Biochemist: This site sets an awkward problem. Much of it is a greasy helical surface of leucine, methionine and tryptophan, but polar side chains edge it and an acidic loop lies alongside. A binder has to bury oil without stranding charge. The target is a RidA family protein from a Chloroflexota bacterium, and the binder is an 86-residue minibinder built from three helices.

Target sequence: MPEQAVDFKAQALFAGLVYNEAGEPVEVAHIGGEAHYAIPDDGFLRHVEAHVVDDAVLVQLQEQVSAVQDELVQAMLSMLGKEDIFTKAALEASVRNLKENVRQSQQAQWQPWLRMLGFRVVVNVHGEVVEVIYPEQPEGDE

Starting binder sequence: QEEAAEEMEEYFAALEEEMEEEEEEEEDGEGDFYRRRRRRRIRRRIRRIRRLLVIAIAFLAVQFANNPPDPPLGRELMDIVIAFIQ

Modelled complex:
Amino acid sequence: MPEQAVDFKAQALFAGLVYNEAGEPVEVAHIGGEAHYAIPDDGFLRHVEAHVVDDAVLVQLQEQVSAVQDELVQAMLSMLGKEDIFTKAALEASVRNLKENVRQSQQAQWQPWLRMLGFRVVVNVHGEVVEVIYPEQPEGDE
Amino acid sequence: QEEAAEEMEEYFAALEEEMEEEEEEEEDGEGDFYRRRRRRRIRRRIRRIRRLLVIAIAFLAVQFANNPPDPPLGRELMDIVIAFIQ
């Protein structure tokens, strides 16, 4: 049974992972009990509600994941060494509902893992997500 | 940990070959221009899948540890994430 006490407005899902367009880190501040990203803007800090930024990131992630869902599920099955239909269905459901599942869980557990994997979010001074970065091995010219 | 990475590379190598065969049948024009264009498109898609795979596994591993599905997969996915980080 999911925990019903999670207040997603009090949490910044991507704390420590957000940067402005100049590459400066975006810190989290709590205002009125709600998390905000404090976005550096020419010596000032522009505060944007974290849940707004977080939702935009999750929408982009869900869209990208859905676009390649079959490939992701098959890759995961291969890495797990499994081919049964029950494991496949569980992975498919989880991939399909990624955004909602993230919103309903304890968000703090993702941040250290995402940071180590090289995940970053770039925002502009209005709190709009400009880019979601998933660094991999450098690509060479072909 | 190296075994998971090798499985991933083998899977993506096979996927690239499969996608090249499918698109060759659908749109293959003659000559190097069409072959290079198709290959570039396929590699771009595979890079997208690679970028998303590790992140998706991290999210699912934590979610499955907190709310295990049936069958239970959280520990196995967590082990994969840990292997990628180490």

Structural biologist: Everything we discuss, poses and binding alike, is a structure prediction model's output; no assay has tested any of it. In the modelled starting complex, the binder's second helix carries most of the interface, with the first and third helices on either side.

Biochemist: The first step puts lysine in place of Ile57, on the second helix, and phenylalanine in place of Leu73, on the third. Is the variant a weaker or stronger partner for the target?

Structural biologist: Much weaker, by prediction. In the parent sequence, the binder's Ile57 packs against the target's Met76 and Met79, and its Leu73 against the target's Lys82, Thr87 and Leu91. The variant can't be placed reliably, so its new contacts are unknown. Lysine probably brings charge to a spot that wants grease, though the two mutations aren't separated. The parent stays.

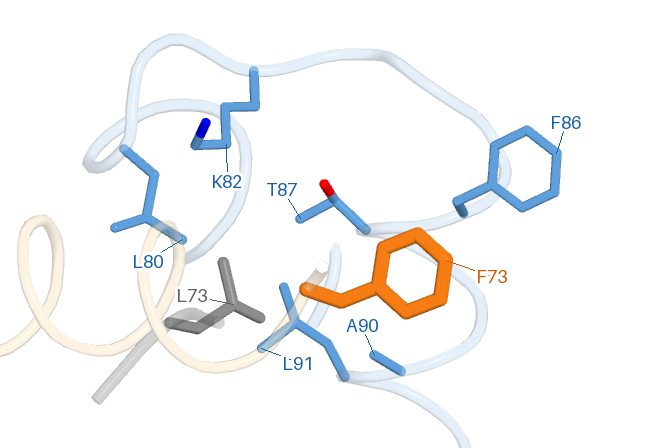
Phenylalanine in place of the binder's Leu73, the variant laid onto the earlier design's pose, with the old side chain gray, the new one orange and target residues including Lys82, Thr87 and Leu91 blue. Here and below, any dashes link polar atoms that lie close in one sampled model; the text goes by what most predictions agree on, which may be fewer bonds.

Biochemist: Next, glycine in place of Leu15 on the first helix, and isoleucine in place of Leu52 on the second. How's binding affected?

Structural biologist: Negatively, the model expects. Leu15 only grazes the target's Glu71, while Leu52 packs on the target's Gln64 and Tyr134. No trustworthy pose comes back for the variant. Leucine and isoleucine are equally greasy and equal in size, so polarity can't be the issue at 52; the contacts don't say which mutation does the harm. The parent is unchanged.

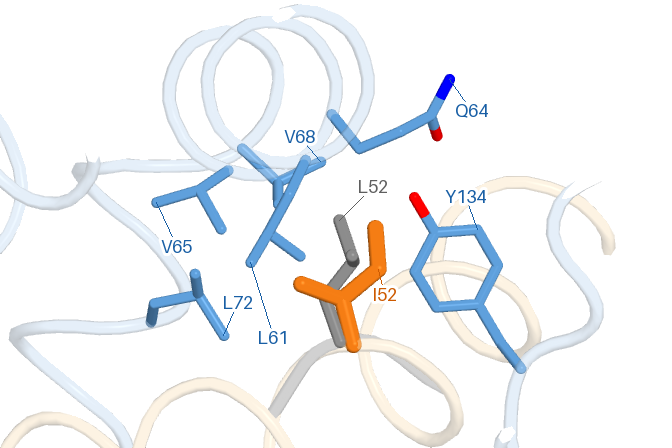
Isoleucine in place of the binder's Leu52, near the target's Gln64, Val68, Leu72 and Tyr134.

Biochemist: Now three together: arginine in place of Tyr11, histidine in place of Arg43, and valine in place of Phe59. Does the set do anything to binding at all?

Structural biologist: Yes, it's predicted to weaken it. Tyr11 hydrogen-bonds to the backbone of the target's Glu71 and packs on Gln74 and Ala75. Phe59 sits in a pocket formed by the target's Leu61, Leu98, Val102, Trp110 and Leu114. Arg43 has no steady contact. The variant's pose is unreliable, but valine is much smaller than phenylalanine and may underfill that pocket. The set is dropped.

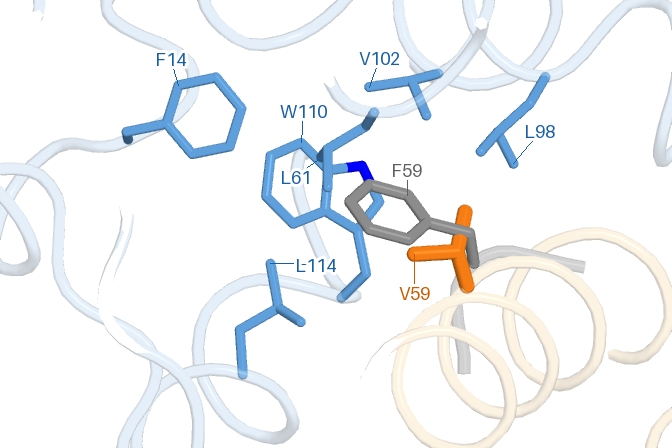
Valine in place of the binder's Phe59, with the target's Leu61, Leu98, Val102, Trp110 and Leu114.

Biochemist: Another step at that pocket: tryptophan in place of Phe59, along with glutamine in place of Arg47 and glutamate in place of Gln63. Weaker or stronger?

Structural biologist: Apparently neither, in the model's view. Trp59 keeps all of phenylalanine's contacts and adds the target's Phe14 and Leu58. Gln47 packs on the target's Gln137, where Arg47 had only brushed Glu136. Glu63 still packs on the target's Asn101 but loses the hydrogen bond Gln63 made there. Perhaps the larger ring's gains offset that loss. With no clear advantage, the parent sequence carries on.

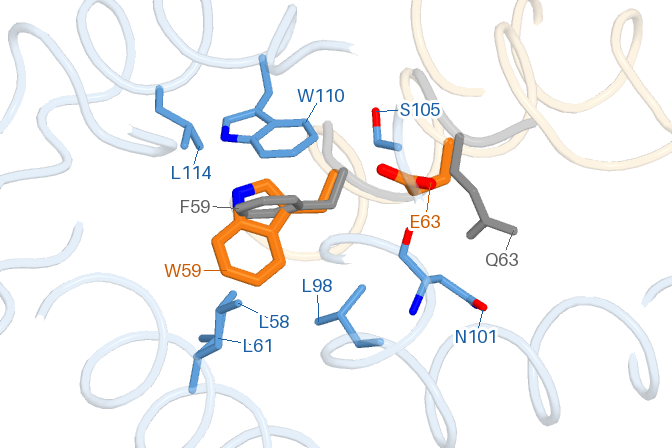
Tryptophan in place of the binder's Phe59 and glutamate in place of Gln63, near the target's Leu58, Leu61, Asn101 and Trp110.

Biochemist: Then alanine in place of Val62, on the second helix, and lysine in place of Met78, on the third. How's binding affected?

Structural biologist: Positively, according to the prediction. Val62 packs on the target's Gln109 and Trp110; Ala62 barely reaches them. Lys78 still packs on the target's Trp113, as Met78 did. Nearby, the binder's Ala61 gains contact with Trp113 while Ile82 loses it. That tally doesn't explain the improvement, and the two mutations can't be told apart. Both are carried forward in a new parent sequence.

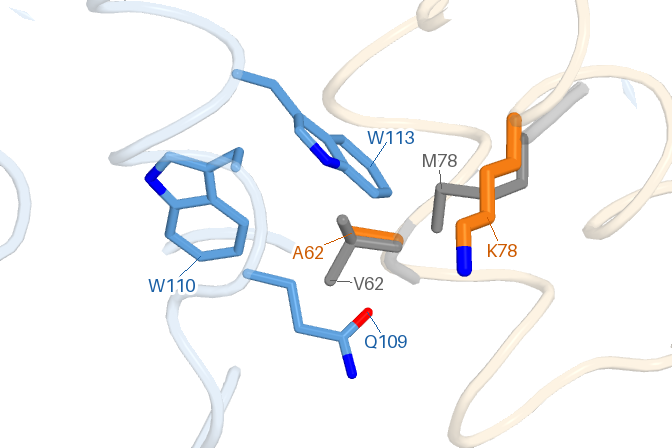
Alanine in place of the binder's Val62 and lysine in place of Met78, with the target's Gln109, Trp110 and Trp113.

Biochemist: From that parent: glutamine in place of Tyr11, aspartate in place of Arg45, and isoleucine in place of Arg51. Does this do anything to binding?

Structural biologist: Yes, it's expected to weaken it severely. Arg45 forms a salt bridge with the target's Glu71 and hydrogen-bonds to the backbone of Ala67. Tyr11 packs on the target's Gln74, Ala75 and Ser78, and Arg51 on Tyr134. The variant has no dependable pose. Aspartate would set negative charge against Glu71, a likely contributor, though three mutations share the blame. The parent holds.

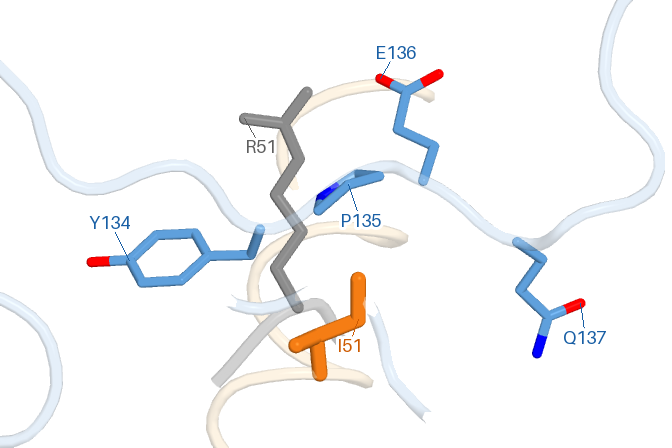
Isoleucine in place of the binder's Arg51, near the target's Tyr134, Pro135, Glu136 and Gln137.

Biochemist: Next, serine in place of Asn66, near the end of the second helix, and threonine in place of Ile80, on the third. Is the variant weaker or stronger?

Structural biologist: Weaker, the model suggests. Ile80 packs on the target's Met79 and Leu80; Thr80 keeps only Met79. Asn66 lightly touches the target's Gln107 and Gln109, and Ser66 touches nothing steadily. Threonine is more polar than isoleucine, which may suit this greasy contact less well, but the pair isn't separated. Neither mutation is kept.

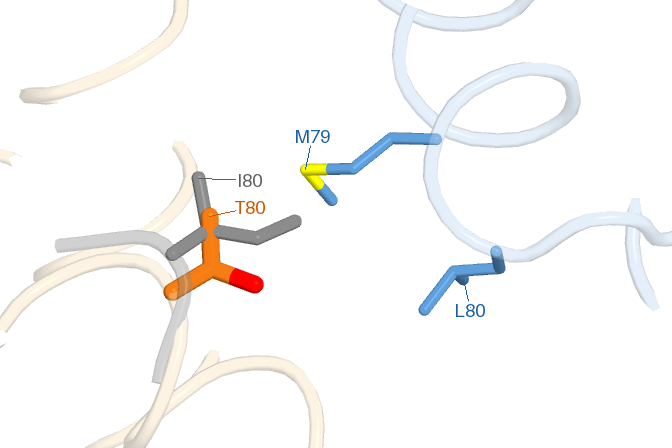
Threonine in place of the binder's Ile80, beside the target's Met79 and Leu80.

Biochemist: A single mutation now: proline in place of Tyr11. How's binding affected?

Structural biologist: Negatively, by prediction. Tyr11 packs on the target's Gln74, Ala75 and Ser78, and Pro11 retains only Ser78. Proline is smaller and has no aromatic ring, so it probably covers less of this surface. Here the loss does belong to position 11. Tyr11 stays in the parent sequence.

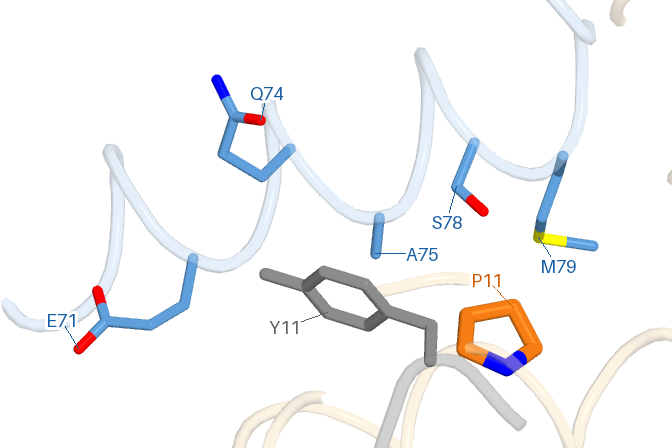
Proline in place of the binder's Tyr11, near the target's Gln74, Ala75 and Ser78.

Biochemist: Then glutamate in place of Arg45 and histidine in place of Phe59. Does the pair do anything to binding?

Structural biologist: Yes, it weakens it greatly in the model. The parent's Arg45 pairs with the target's Glu71, and its Phe59 fills the pocket of Leu61, Leu98, Val102, Trp110 and Leu114. The variant can't be positioned with confidence. Glutamate would face a like charge, and histidine is more polar than phenylalanine; either could hurt, and the step doesn't say which does. The parent remains.

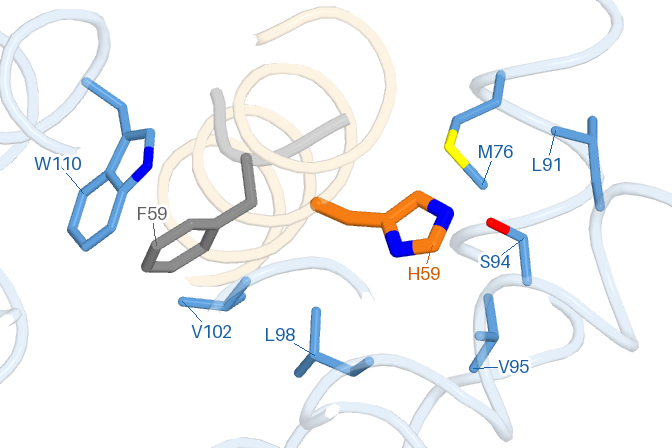
Histidine in place of the binder's Phe59, with the target's Leu91, Val95, Leu98, Val102 and Trp110.

Biochemist: What about methionine in place of Leu53, in the middle of the second helix? Weaker or stronger?

Structural biologist: Weaker, it's predicted. Leu53 packs on the target's Leu72, Ala75, Met76 and Met79. Met53 holds all of these except Met76. Both side chains are greasy, so the lost contact accounts for the drop only in part, and the rest is unexplained. Leu53 stays.

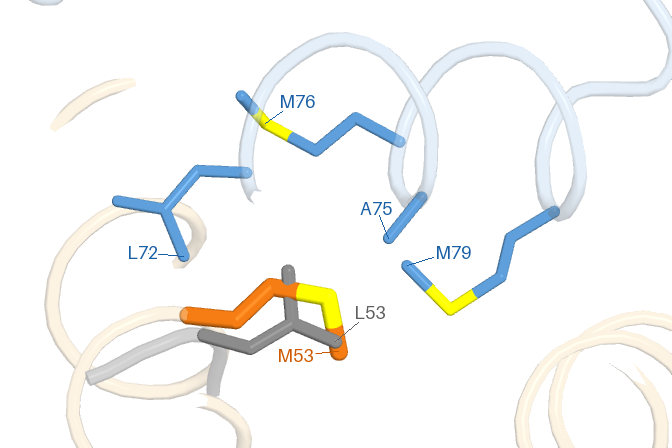
Methionine in place of the binder's Leu53, with the target's Leu72, Ala75, Met76 and Met79.

Biochemist: Back to the first helix, with phenylalanine in place of Tyr11 on its own. How's binding affected?

Structural biologist: Positively, the model indicates. Phe11 packs on the same target residues as Tyr11: Gln74, Ala75 and Ser78. In this parent, tyrosine's hydroxyl makes no hydrogen bond to the target, so losing it may cost little. The binder's Ala62 also gains packing on Trp110. Phe11 joins the parent sequence.

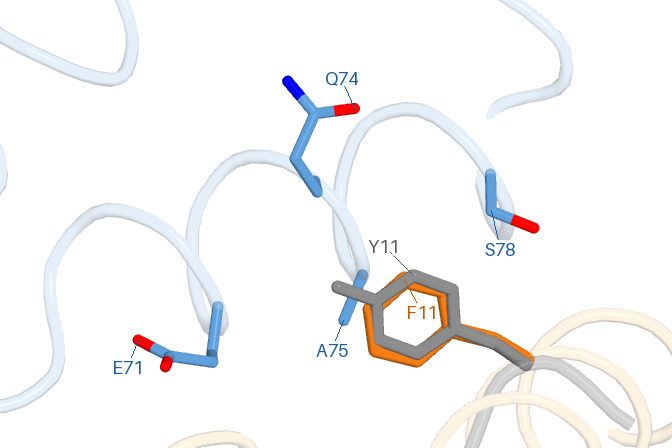
Phenylalanine in place of the binder's Tyr11, near the target's Glu71, Gln74, Ala75 and Ser78.

Biochemist: Now valine in place of Phe11, methionine in place of Ile55, and tyrosine in place of Ile85. Does the trio do anything to binding?

Structural biologist: Yes, it's predicted to weaken it badly. Val11 gives up the target's Gln74 but reaches Met79. Met55 trades Pro135 for Leu61 and Tyr134. Tyr85 loses the target's Trp113 and Met116, keeps Leu117 and adds Glu136. Other binder residues pick up contacts too, so the count alone doesn't explain the fall. Tyrosine's polarity may be a poor match for the greasy patch under Ile85, but no mutation is isolated. The parent stands.

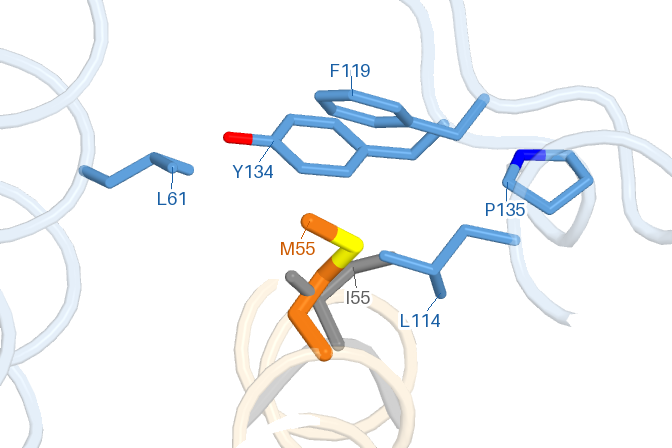
Methionine in place of the binder's Ile55, with the target's Leu61, Leu114, Phe119, Tyr134 and Pro135.

Biochemist: Next, isoleucine in place of Val54, on the second helix. Is that variant weaker or stronger?

Structural biologist: Apparently neither, by prediction. Ile54 packs on the target's Leu117, just as Val54 does. The binder's Arg47 gains Pro138 and its Leu53 gains Met76, with no visible benefit. One greasy side chain replaces another of similar size, which plausibly changes little. Val54 is retained.

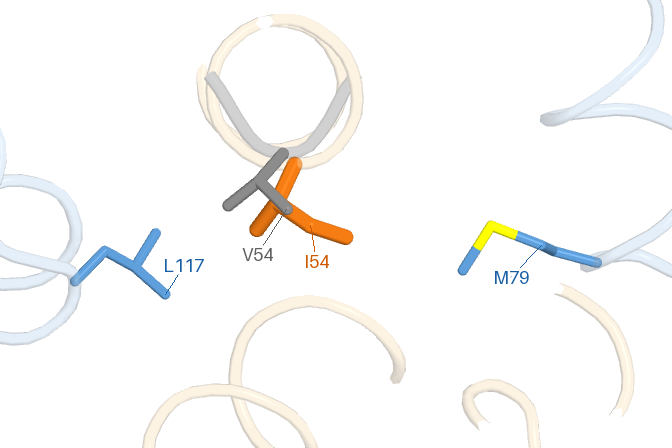
Isoleucine in place of the binder's Val54, near the target's Met79 and Leu117.

Biochemist: Then alanine in place of Leu53. How's binding affected?

Structural biologist: Very negatively, the model expects. Leu53 packs on the target's Leu72, Ala75 and Met79 in this parent, while Ala53 just skims Leu72. The binder's Phe12 picks up Ala75, but that evidently doesn't compensate. Alanine is probably too small to fill the space. The parent keeps its leucine.

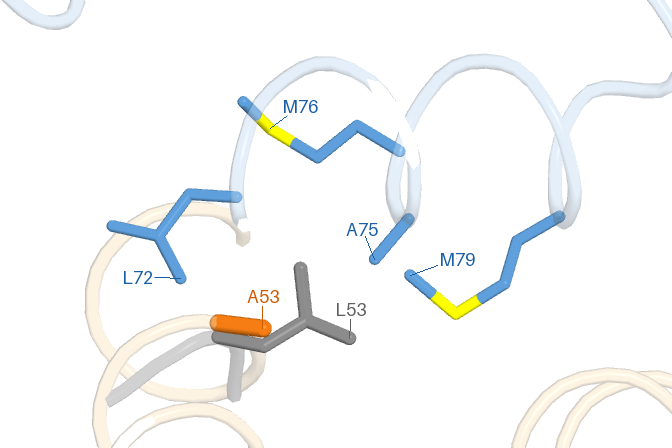
Alanine in place of the binder's Leu53, with the target's Leu72, Ala75, Met76 and Met79.

Biochemist: Two neighbours on the first helix now: glutamine in place of Phe11 and tyrosine in place of Phe12. Does this do anything to binding?

Structural biologist: Yes, it's modelled as much weaker. Gln11 makes a hydrogen bond to the target's Ser78 but loses its packing on Gln74 and Ala75. Tyr12 packs on Gln137, where Phe12 had only lightly met Ala75. Elsewhere, the binder's Ile57 lets go of Met79. A polar, non-aromatic side chain at 11 is a likely part of the problem, although position 12 changes too. Both phenylalanines stay.

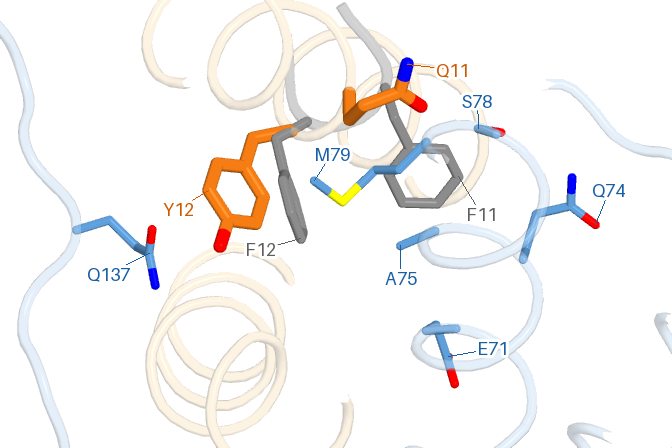
Glutamine in place of the binder's Phe11 and tyrosine in place of Phe12, near the target's Gln74, Ala75, Ser78 and Gln137.

Biochemist: Next, tyrosine returns in place of Phe11, together with histidine in place of Arg48 on the second helix. Weaker or stronger?

Structural biologist: Stronger, it's predicted. Tyr11 hydrogen-bonds to the backbone of the target's Glu71 and packs on Glu71, Gln74 and Ala75, giving up Ser78. His48 hydrogen-bonds to the target's Gln64 and packs on Tyr134, where Arg48 had no steady contact. The earlier single swap favored phenylalanine at 11, so histidine's new contacts may matter here, but this step can't prove it. Both mutations enter the parent sequence.

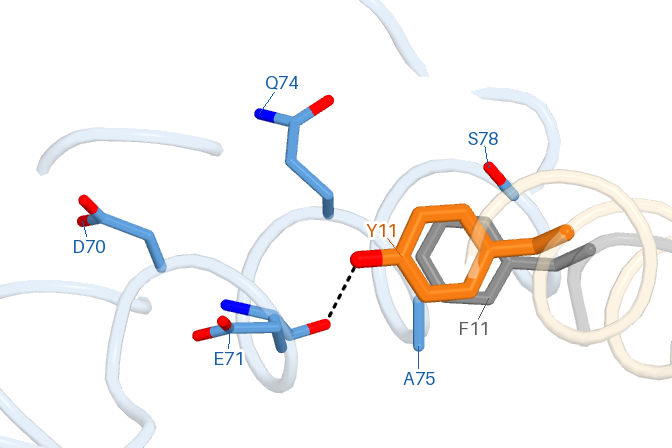
Tyrosine in place of the binder's Phe11, with the target's Glu71, Gln74, Ala75 and Ser78.

Biochemist: From there, alanine in place of Glu7 on the first helix, and lysine in place of Leu60 on the second. How's binding affected?

Structural biologist: Strongly negatively, in the model. Leu60 packs on the target's Met76 and Ser94; Lys60 hydrogen-bonds to Ser94 but loses Met76. Ala7 barely touches Ser78, on which Glu7 packed. The binder's Gln63 also loses its hydrogen bond to Ser94, and its Phe64 loses Ala90. A charged lysine probably suits this greasy stretch poorly, though Glu7 changes as well. The parent is unchanged.

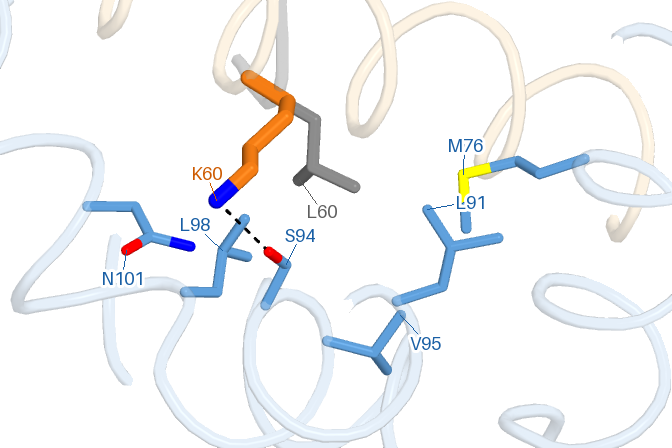
Lysine in place of the binder's Leu60, near the target's Met76, Leu91, Ser94, Val95 and Leu98.

Biochemist: Now glutamate in place of Met8, phenylalanine in place of Tyr11, and lysine in place of Val54. Does the set do anything to binding?

Structural biologist: Yes, it's expected to strengthen it. Glu8 still packs on the target's Met79. Phe11 loses the hydrogen bond to Glu71 but regains Ser78. Lys54 leaves Leu117, packs on Pro135, and hydrogen-bonds to Gln137 and to the backbone of Glu136. The binder's Arg47 also hydrogen-bonds to the backbone of Gln137. A positive lysine plausibly suits this acidic loop, but credit is shared among three mutations. All three are carried forward.

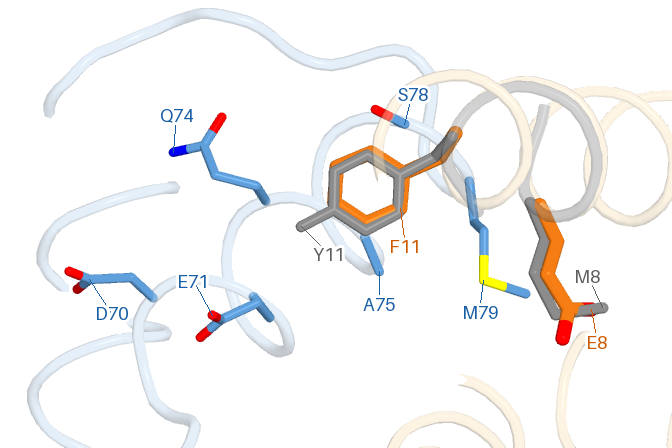
Phenylalanine in place of the binder's Tyr11 and glutamate in place of Met8, with the target's Glu71, Gln74, Ala75, Ser78 and Met79.

Biochemist: And valine in place of Ile55, on the second helix? Is it weaker or stronger?

Structural biologist: Neither, as far as the model can tell. Val55 keeps the target's Phe119, Tyr134 and Pro135, and adds Leu61 and Leu114. Those additions bring no predicted gain. Both residues are greasy and close in size, which fits a neutral result. Ile55 stays.

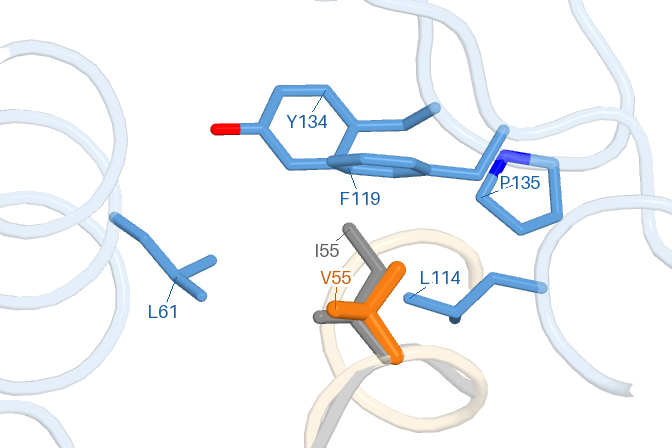
Valine in place of the binder's Ile55, near the target's Leu61, Leu114, Phe119, Tyr134 and Pro135.

Biochemist: So which sequence comes out best overall?

Structural biologist: The parent sequence that entered that step, carrying Glu8, Phe11, His48, Lys54, Ala62 and Lys78. It's predicted to bind far better than the starting design, and its modelled interface is confident.

Best binder sequence: QEEAAEEEEEFFAALEEEMEEEEEEEEDGEGDFYRRRRRRRIRRRIRHIRRLLKIAIAFLAAQFANNPPDPPLGRELKDIVIAFIQ

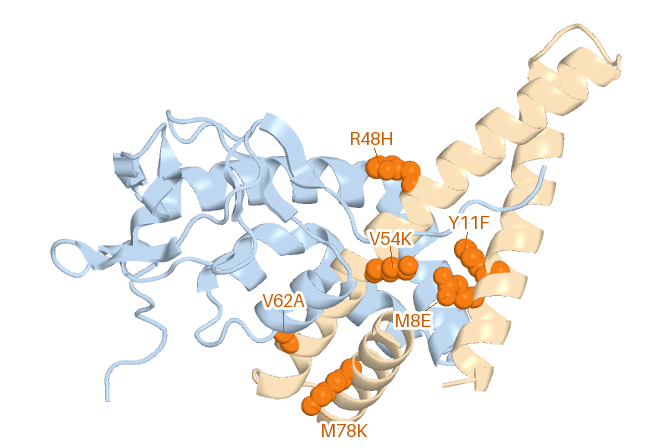
The whole final complex, target pale blue and binder pale orange, with the side chains that differ from the start shown as orange spheres.

Biochemist: What does this target want from a binder, then?

Structural biologist: The predictions favor a greasy second helix. Leu53 is the clearest case: methionine weakens binding and alanine weakens it greatly, each tested alone. Phe59 fills a pocket lined by the target's Leu61, Leu98, Val102, Trp110 and Leu114. Tryptophan appears tolerable there, while valine and histidine occur only in weakened combinations. Ile57 and Leu60 also look like places for greasy side chains, since lysine at either comes with a large loss, again in combination. Position 55 accepts isoleucine or valine.

Biochemist: And position 11?

Structural biologist: An aromatic ring. Phenylalanine beats tyrosine in the one direct comparison, though tyrosine also appears in an improved pair. Proline alone is worse, and arginine, glutamine and valine turn up only in losing sets.

Biochemist: Where does charge belong?

Structural biologist: At the edges. Arg45 faces the target's Glu71, and both sets that put an acid there fare far worse. Lys54 reaches the loop around Glu136 and Gln137, and His48 meets Gln64 and Tyr134; both arrive in improved combinations, so their individual shares are unproven. The same goes for Ala62 and Lys78 beside Trp113. What the predictions advise against is shrinking Leu53, losing the ring at 11, and, more tentatively, placing charge in the greasy centre or an acid opposite Glu71.